Engineer: A tryptophan on one of the target's helices meets all three binding loops of our nanobody. The target is the self-protective colicin-like immunity protein from Lysinibacillus.

Its sequence: MINGQNVTSIIEKMKKLHINDPSITIYWDQLILEFNDVNDTIRFLDDCTEEEIGWLSSVFDDLAFKFQSKEYAECLKRLDEKYPDNVLSNLVELAESCID

The starting nanobody: QWQLVESGGGLVQAGGSLRLSCTASGFDIIFFMMGWYRQTAGNEREWVAAITHAGGTRYADSVKGRFTISRDNAKNTVYLQMNSLKPEDTAVYYCAARDKRRFGSGRGYDYWGQGTPVTVSS

The predicted pose of the binder on its target:
Amino acid sequence: MINGQNVTSIIEKMKKLHINDPSITIYWDQLILEFNDVNDTIRFLDDCTEEEIGWLSSVFDDLAFKFQSKEYAECLKRLDEKYPDNVLSNLVELAESCID
Amino acid sequence: QWQLVESGGGLVQAGGSLRLSCTASGFDIIFFMMGWYRQTAGNEREWVAAITHAGGTRYADSVKGRFTISRDNAKNTVYLQMNSLKPEDTAVYYCAARDKRRFGSGRGYDYWGQGTPVTVSS
């Protein structure tokens, strides 16, 4: 089960960092650990706001490698259609290439 | 000024090994997913391998079990260890980097190297 309050807290910490602060990688790693189940992750992402998806997209490649899931790739495609300004098309292609 | 510079290419006999290096300057690879591509004359570049910031790796089917991608963030360098080389591995090999921080810019790789040629003879 995804802890939505923890995800929101991590995003708020990422927002406060200077763009070149290497600490952002610690928050990316925390997000990857939080997203521990592909089905829970898909349900969580489908309910996220456009802004949340923008910040979370930093780990979408990591999750594609972790899950190797057709359903995850389909989730990213839905999010790209829903929020086109986030420009997720290459992440969709990456996730599709990861399907076992 | 941003650069990716590949090195380590050359001529090797089939069955041999090469280690390619890709060193970045002007940016820190800690913020990037890194990849290797290759291109033969008259063809589009083909994906070979990728590594995430966390060390997750993926490989094209044609190289699985023979090639290993790795990264050394302290040296700002990505490697491709190529073992059991075959003549069909002959290509120019390119390093590429995708900035994970770019909000709304899922266009693929932001930086490409100049390429390092690899020739595998029979």
């Amino acid at each position: 089960m995804i802890n939505g309050q923890n995800v929101t807290s991590i995003i708020e910490k990422m927002k406060k960092l200077h763009i070149n602060d290497p600490s952002i990688t610690i928050y990316w790693d925390q997000l990857i650990l939080e997203f521990n189940d592909v089905n829970d992750t898909i349900r969580f992402l489908d309910d996220c706001t456009e802004e949340e998806i923008g910040w979370l997209s930093s780990v979408f490649d990591d999750l594609a490698f972790k899950f190797q899931s057709k359903e995850y790739a389909e989730c990213l495609k839905r999010l790209d259609e829903k929020y086109p300004d986030n420009v997720l098309s290459n992440l969709v292609e990456l996730a599709e290439s990861c399907i076992d | 000024q941003w650069q990716l510079v590949e090195s380590g290419g050359g001529l090797v006999q089939a069955g041999g090994s090469l280690r390619l290096s890709c060193t970045a300057s002007g940016f820190d690879i800690i913020f990037f997913m890194m990849g290797w591509y290759r291109q033969t004359a008259g063809n589009e570049r083909e994906w070979v391998a990728a590594i995430t910031h966390a060390g997750g790796t993926r490989y094209a089917d044609s190289v699985k079990g023979r090639f290993t991608i790795s990264r050394d963030n302290a040296k700002n360098t990505v490697y491709l260890q190529m073992n059991s080389l075959k003549p069909e591995d002959t290509a120019v090999y390119y390093c590429a980097a995708r900035d994970k921080r770019r909000f709304g810019s899922g266009r693929g790789y932001d930086y490409w190297g100049q390429g390092t040629p690899v020739t595998v003879s029979s």

Analyst: That is target W28, numbering each chain sequentially rather than by an antibody scheme. The site also includes acidic D61 and D62 and hydrophobic F65, L91 and L94. Every structure and binding effect here comes from computation, not measurement.

Engineer: What do the CDR3 swaps K100->N, F103->K and S105->W do together?

Analyst: They are predicted to improve binding, and this mutant becomes the incumbent. Where S105 only grazes target V87, tryptophan lies against D61, L91 and L94 and hydrogen-bonds to the S57 backbone. Binder N100 gives up salt bridges to target D61 and D62 but hydrogen-bonds to S58 and D61, while K103 keeps contact with target G54 and W55. Burying the tryptophan plausibly helps, though no swap is isolated.

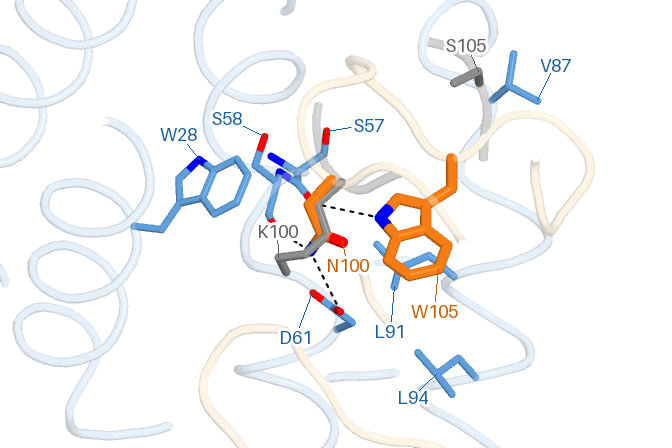
K100->N and S105->W, old side chains gray and new orange, with target residues including W28, D61, L91 and L94 in blue. Only one of the repeated predictions is pictured each time, with dashes for its possible hydrogen bonds; the text follows the consensus of the predictions, so the two can differ.

Engineer: What about R58->I in CDR2?

Analyst: Predicted affinity is about level, so the incumbent stays. Arginine's polar links to target Q68, S97 and D100 go, while isoleucine keeps F65 and C98 and adds L94. Hydrophobic contact may offset the loss.

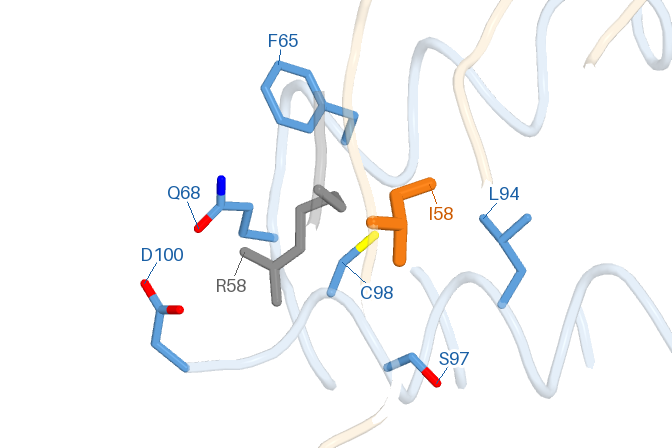
R58->I with target F65, Q68, L94, S97, C98 and D100.

Engineer: And H53->N, in the same loop?

Analyst: Predicted affinity falls. Asparagine still touches target W28 but loses histidine's hydrogen bonds to D29 and D62. It is probably too short to bridge those acids.

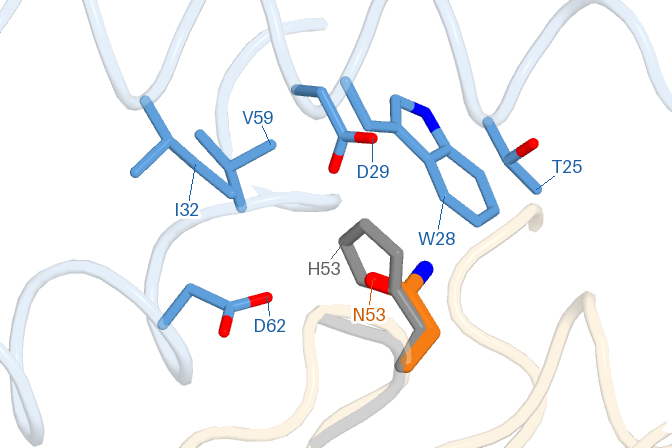
H53->N near target W28, D29 and D62.

Engineer: Suppose F31->L in CDR1 comes with R58->I and K103->T.

Analyst: That is predicted to impair binding severely. F31 fits against target N20, D21, P22, I24 and W28, whereas leucine keeps only N20 and W28. The nanobody shifts, I58 loses target F65, and T103 trades target G54 and W55 for S57 and N86. The missing ring is a suspect, but the blame cannot be separated.

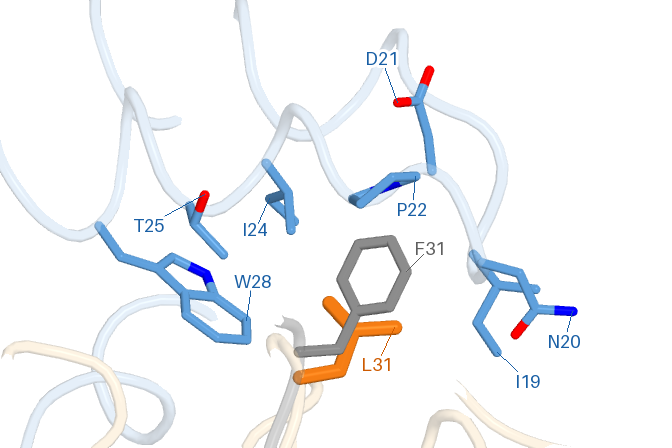
F31->L beside target N20, D21, P22, I24 and W28.

Engineer: How do F31->N, N100->L and K103->W fare?

Analyst: Predicted affinity falls steeply, with no reliable placement of the nanobody. Binder positions 31 and 100 both touch target W28 in the incumbent, so losing a ring at one and a polar amide at the other could disturb the centre of the site.

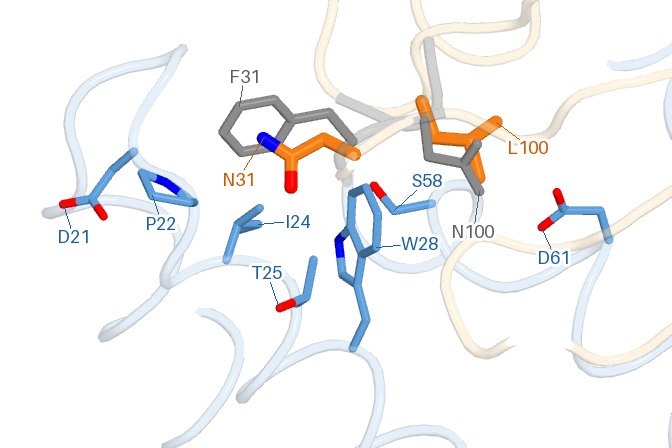
F31->N and N100->L with target P22, W28, S58 and D61.

Engineer: Take N100->Y alone.

Analyst: This mutant is predicted to bind far more weakly. Tyrosine rests on target D61, losing the W28 contact and the hydrogen bonds to S58 and D61. Asparagine and the original lysine both bond to S58, suggesting that this spot suits a slimmer polar side chain.

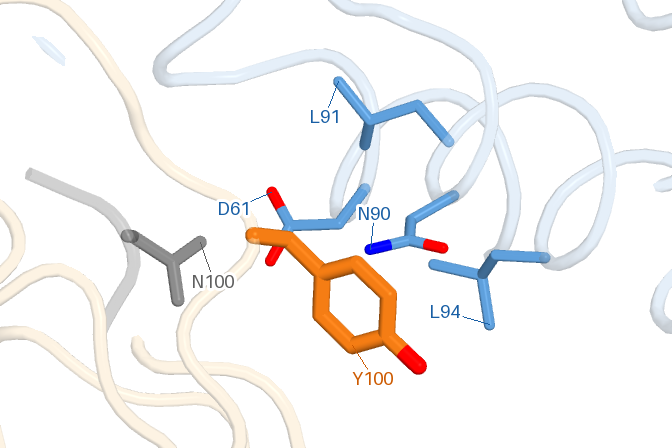
N100->Y, with the old binder laid onto the new pose, near target D61, N90, L91 and L94.

Engineer: And F31->S by itself?

Analyst: It is predicted to impair binding greatly, and the bound arrangement becomes uncertain. Small, polar serine presumably cannot cover the surface that phenylalanine buries across target P22, I24 and W28.

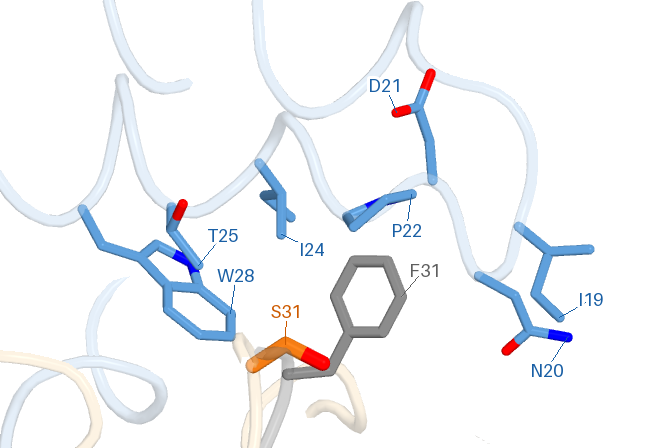
F31->S among target N20, P22, I24 and W28.

Engineer: What happens with T52->E in CDR2, plus R102->K and G108->S in CDR3?

Analyst: Predicted affinity falls sharply, leaving no trustworthy structure. T52 sits against target D61, D62 and F65 and hydrogen-bonds to D62, so glutamate might be repelled by the acids. Binder R102 and G108 only brush the target, but their swaps may contribute too.

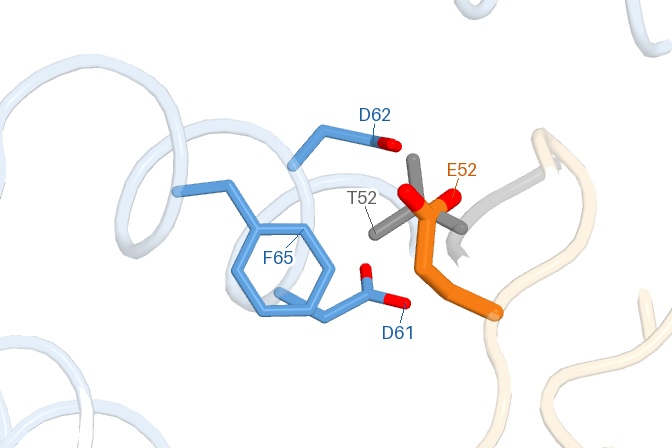
T52->E beside target D61, D62 and F65.

Engineer: How does I30->M in CDR1 compare?

Analyst: Predicted binding is much weaker. Both side chains touch target P22. A salt bridge from binder R58 to target D100 disappears, but R58->I loses that with little effect, so the contacts do not explain this result.

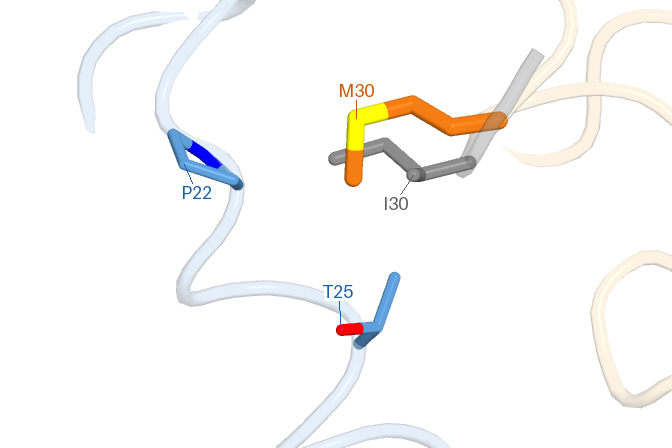
I30->M with target P22 and T25.

Engineer: What of I30->V with the CDR3 swaps R101->V and G104->V?

Analyst: Together they are predicted to impair binding heavily, and no dependable complex emerges. In the incumbent, R101 lies on target I19 and W28 and hydrogen-bonds to N20 and the I19 backbone, which valine's side chain cannot do. Binder G104 bonds through its backbone to target S57, where branching might crowd the loop. Any of the swaps could be responsible.

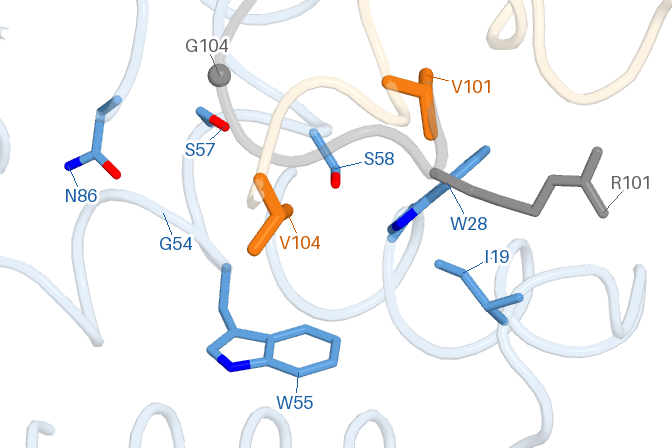
R101->V and G104->V with target I19, W28, W55 and S57.

Engineer: And M33->Y in CDR1?

Analyst: Predicted affinity rises, making this the incumbent. Methionine touches only target D61, while tyrosine also reaches F65 and L94, and binder W105 gains contact with target N90. The ring probably fills this hydrophobic patch better, outweighing losses elsewhere, including binder R58's links to target Q68 and D100.

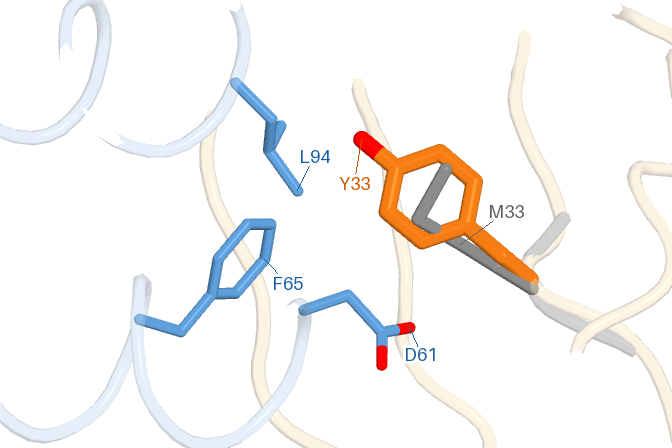
M33->Y beside target D61, F65 and L94.

Engineer: From there, what do Y33->H, T52->K and R102->N give?

Analyst: A large fall in predicted affinity, with the docking unresolved. Histidine offers a smaller, more polar ring, and asparagine may not reach target G54 and W55 as R102 now does. Lysine complements the nearby acids but may not fit threonine's space. These possible causes remain entangled.

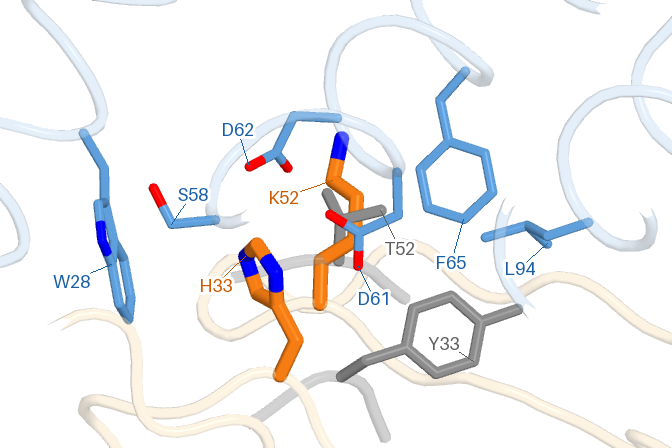
Y33->H and T52->K with target D61, D62, F65 and L94.

Engineer: What does F31->N do on its own?

Analyst: It is predicted to impair binding drastically, and the new contacts cannot be read with confidence. As with serine, a small polar group seems a poor substitute for a ring against target P22, I24 and W28.

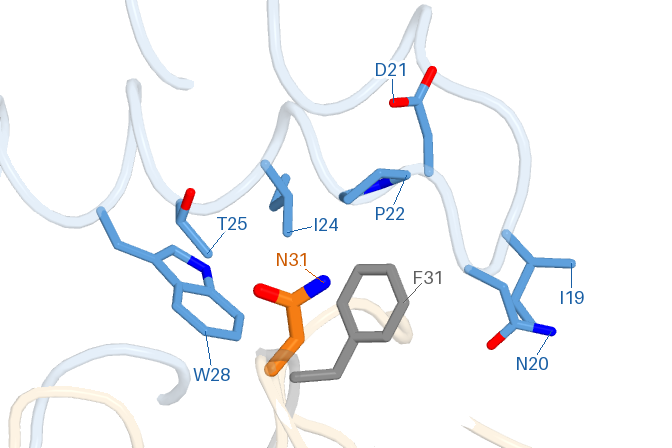
F31->N near target N20, P22, I24 and W28.

Engineer: How about G56->N in CDR2?

Analyst: Predicted binding hardly changes, and glycine stays. Glycine only skims target D62 and F65, whereas asparagine hydrogen-bonds to the first and leans on the second. The cost of shedding water or straining the backbone may cancel those gains.

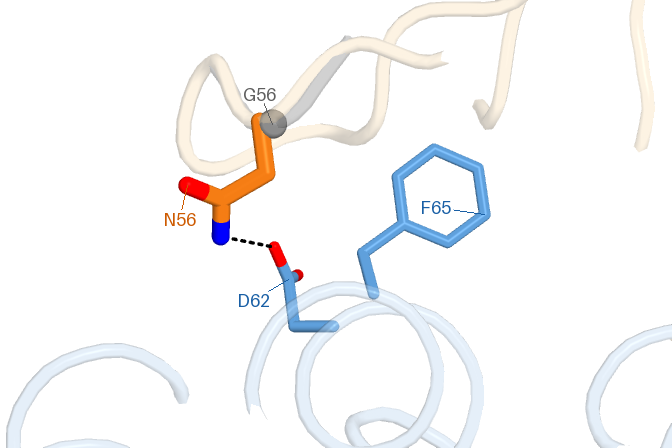
G56->N with target D62 and F65.

Engineer: And T52->N?

Analyst: Predicted affinity falls a long way, and the nanobody has no clear position. Asparagine can hydrogen-bond too, so polarity seems insufficient. Threonine's compact, branched shape probably matters against target D61, D62 and F65.

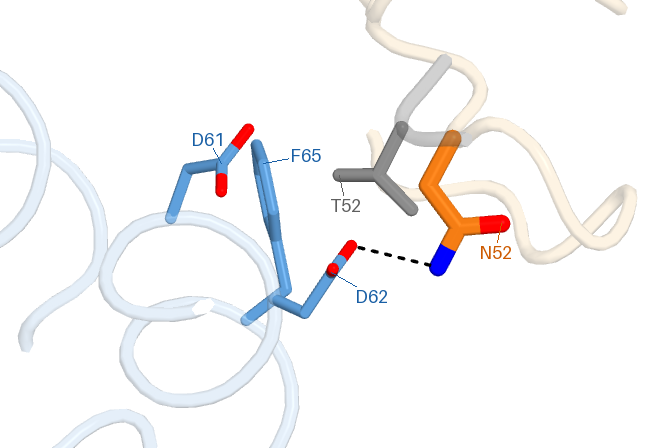
T52->N next to target D61, D62 and F65.

Engineer: What about Y33->V?

Analyst: This swap is predicted to impair binding badly, with no credible complex to inspect. Valine is hydrophobic but shorter than methionine or tyrosine, and likely cannot span target D61, F65 and L94.

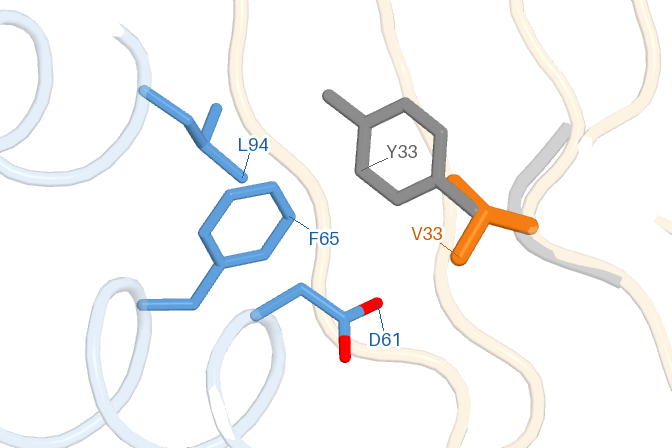
Y33->V with target D61, F65 and L94.

Engineer: Which design comes out best overall?

Analyst: The incumbent carrying M33->Y, K100->N, F103->K and S105->W, which is predicted to bind far better than the start and has a confidently modelled interface.

Its sequence: QWQLVESGGGLVQAGGSLRLSCTASGFDIIFFYMGWYRQTAGNEREWVAAITHAGGTRYADSVKGRFTISRDNAKNTVYLQMNSLKPEDTAVYYCAARDNRRKGWGRGYDYWGQGTPVTVSS

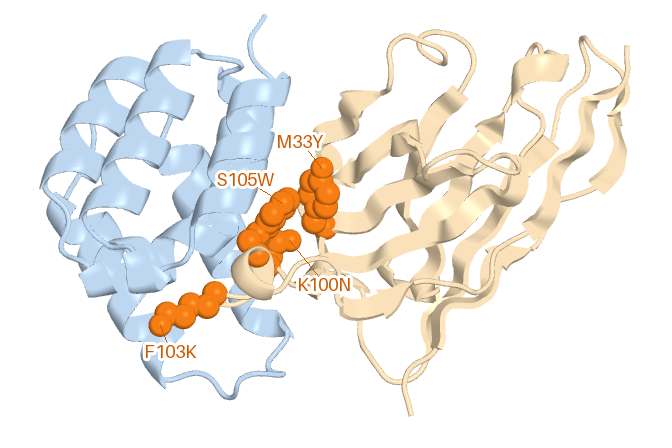
The whole final complex, target pale blue and binder pale orange, with side chains that differ from the start as orange spheres.

Engineer: So what does this target want from a binder?

Analyst: The predictions favor aromatic rings on its hydrophobic patches: binder F31 against target P22, I24 and W28, binder Y33 against target F65 and L94, and probably binder W105 against target L91 and L94, though that swap is never isolated.

Between the patches they favor closely fitting polar groups: compact T52 at target D62, H53 bridging target D29 and D62, and slim N100 at target S58 and D61. At the edge, the best design retains I30 on target P22 and long R101 reaching target I19 and N20.

Binder positions 56 and 58 tolerate asparagine and isoleucine respectively, without predicted gain. The predictions argue against shrinking the side chains at 31, 33 or 53, replacing threonine at 52, or putting methionine at 30 or a bulky ring at 100.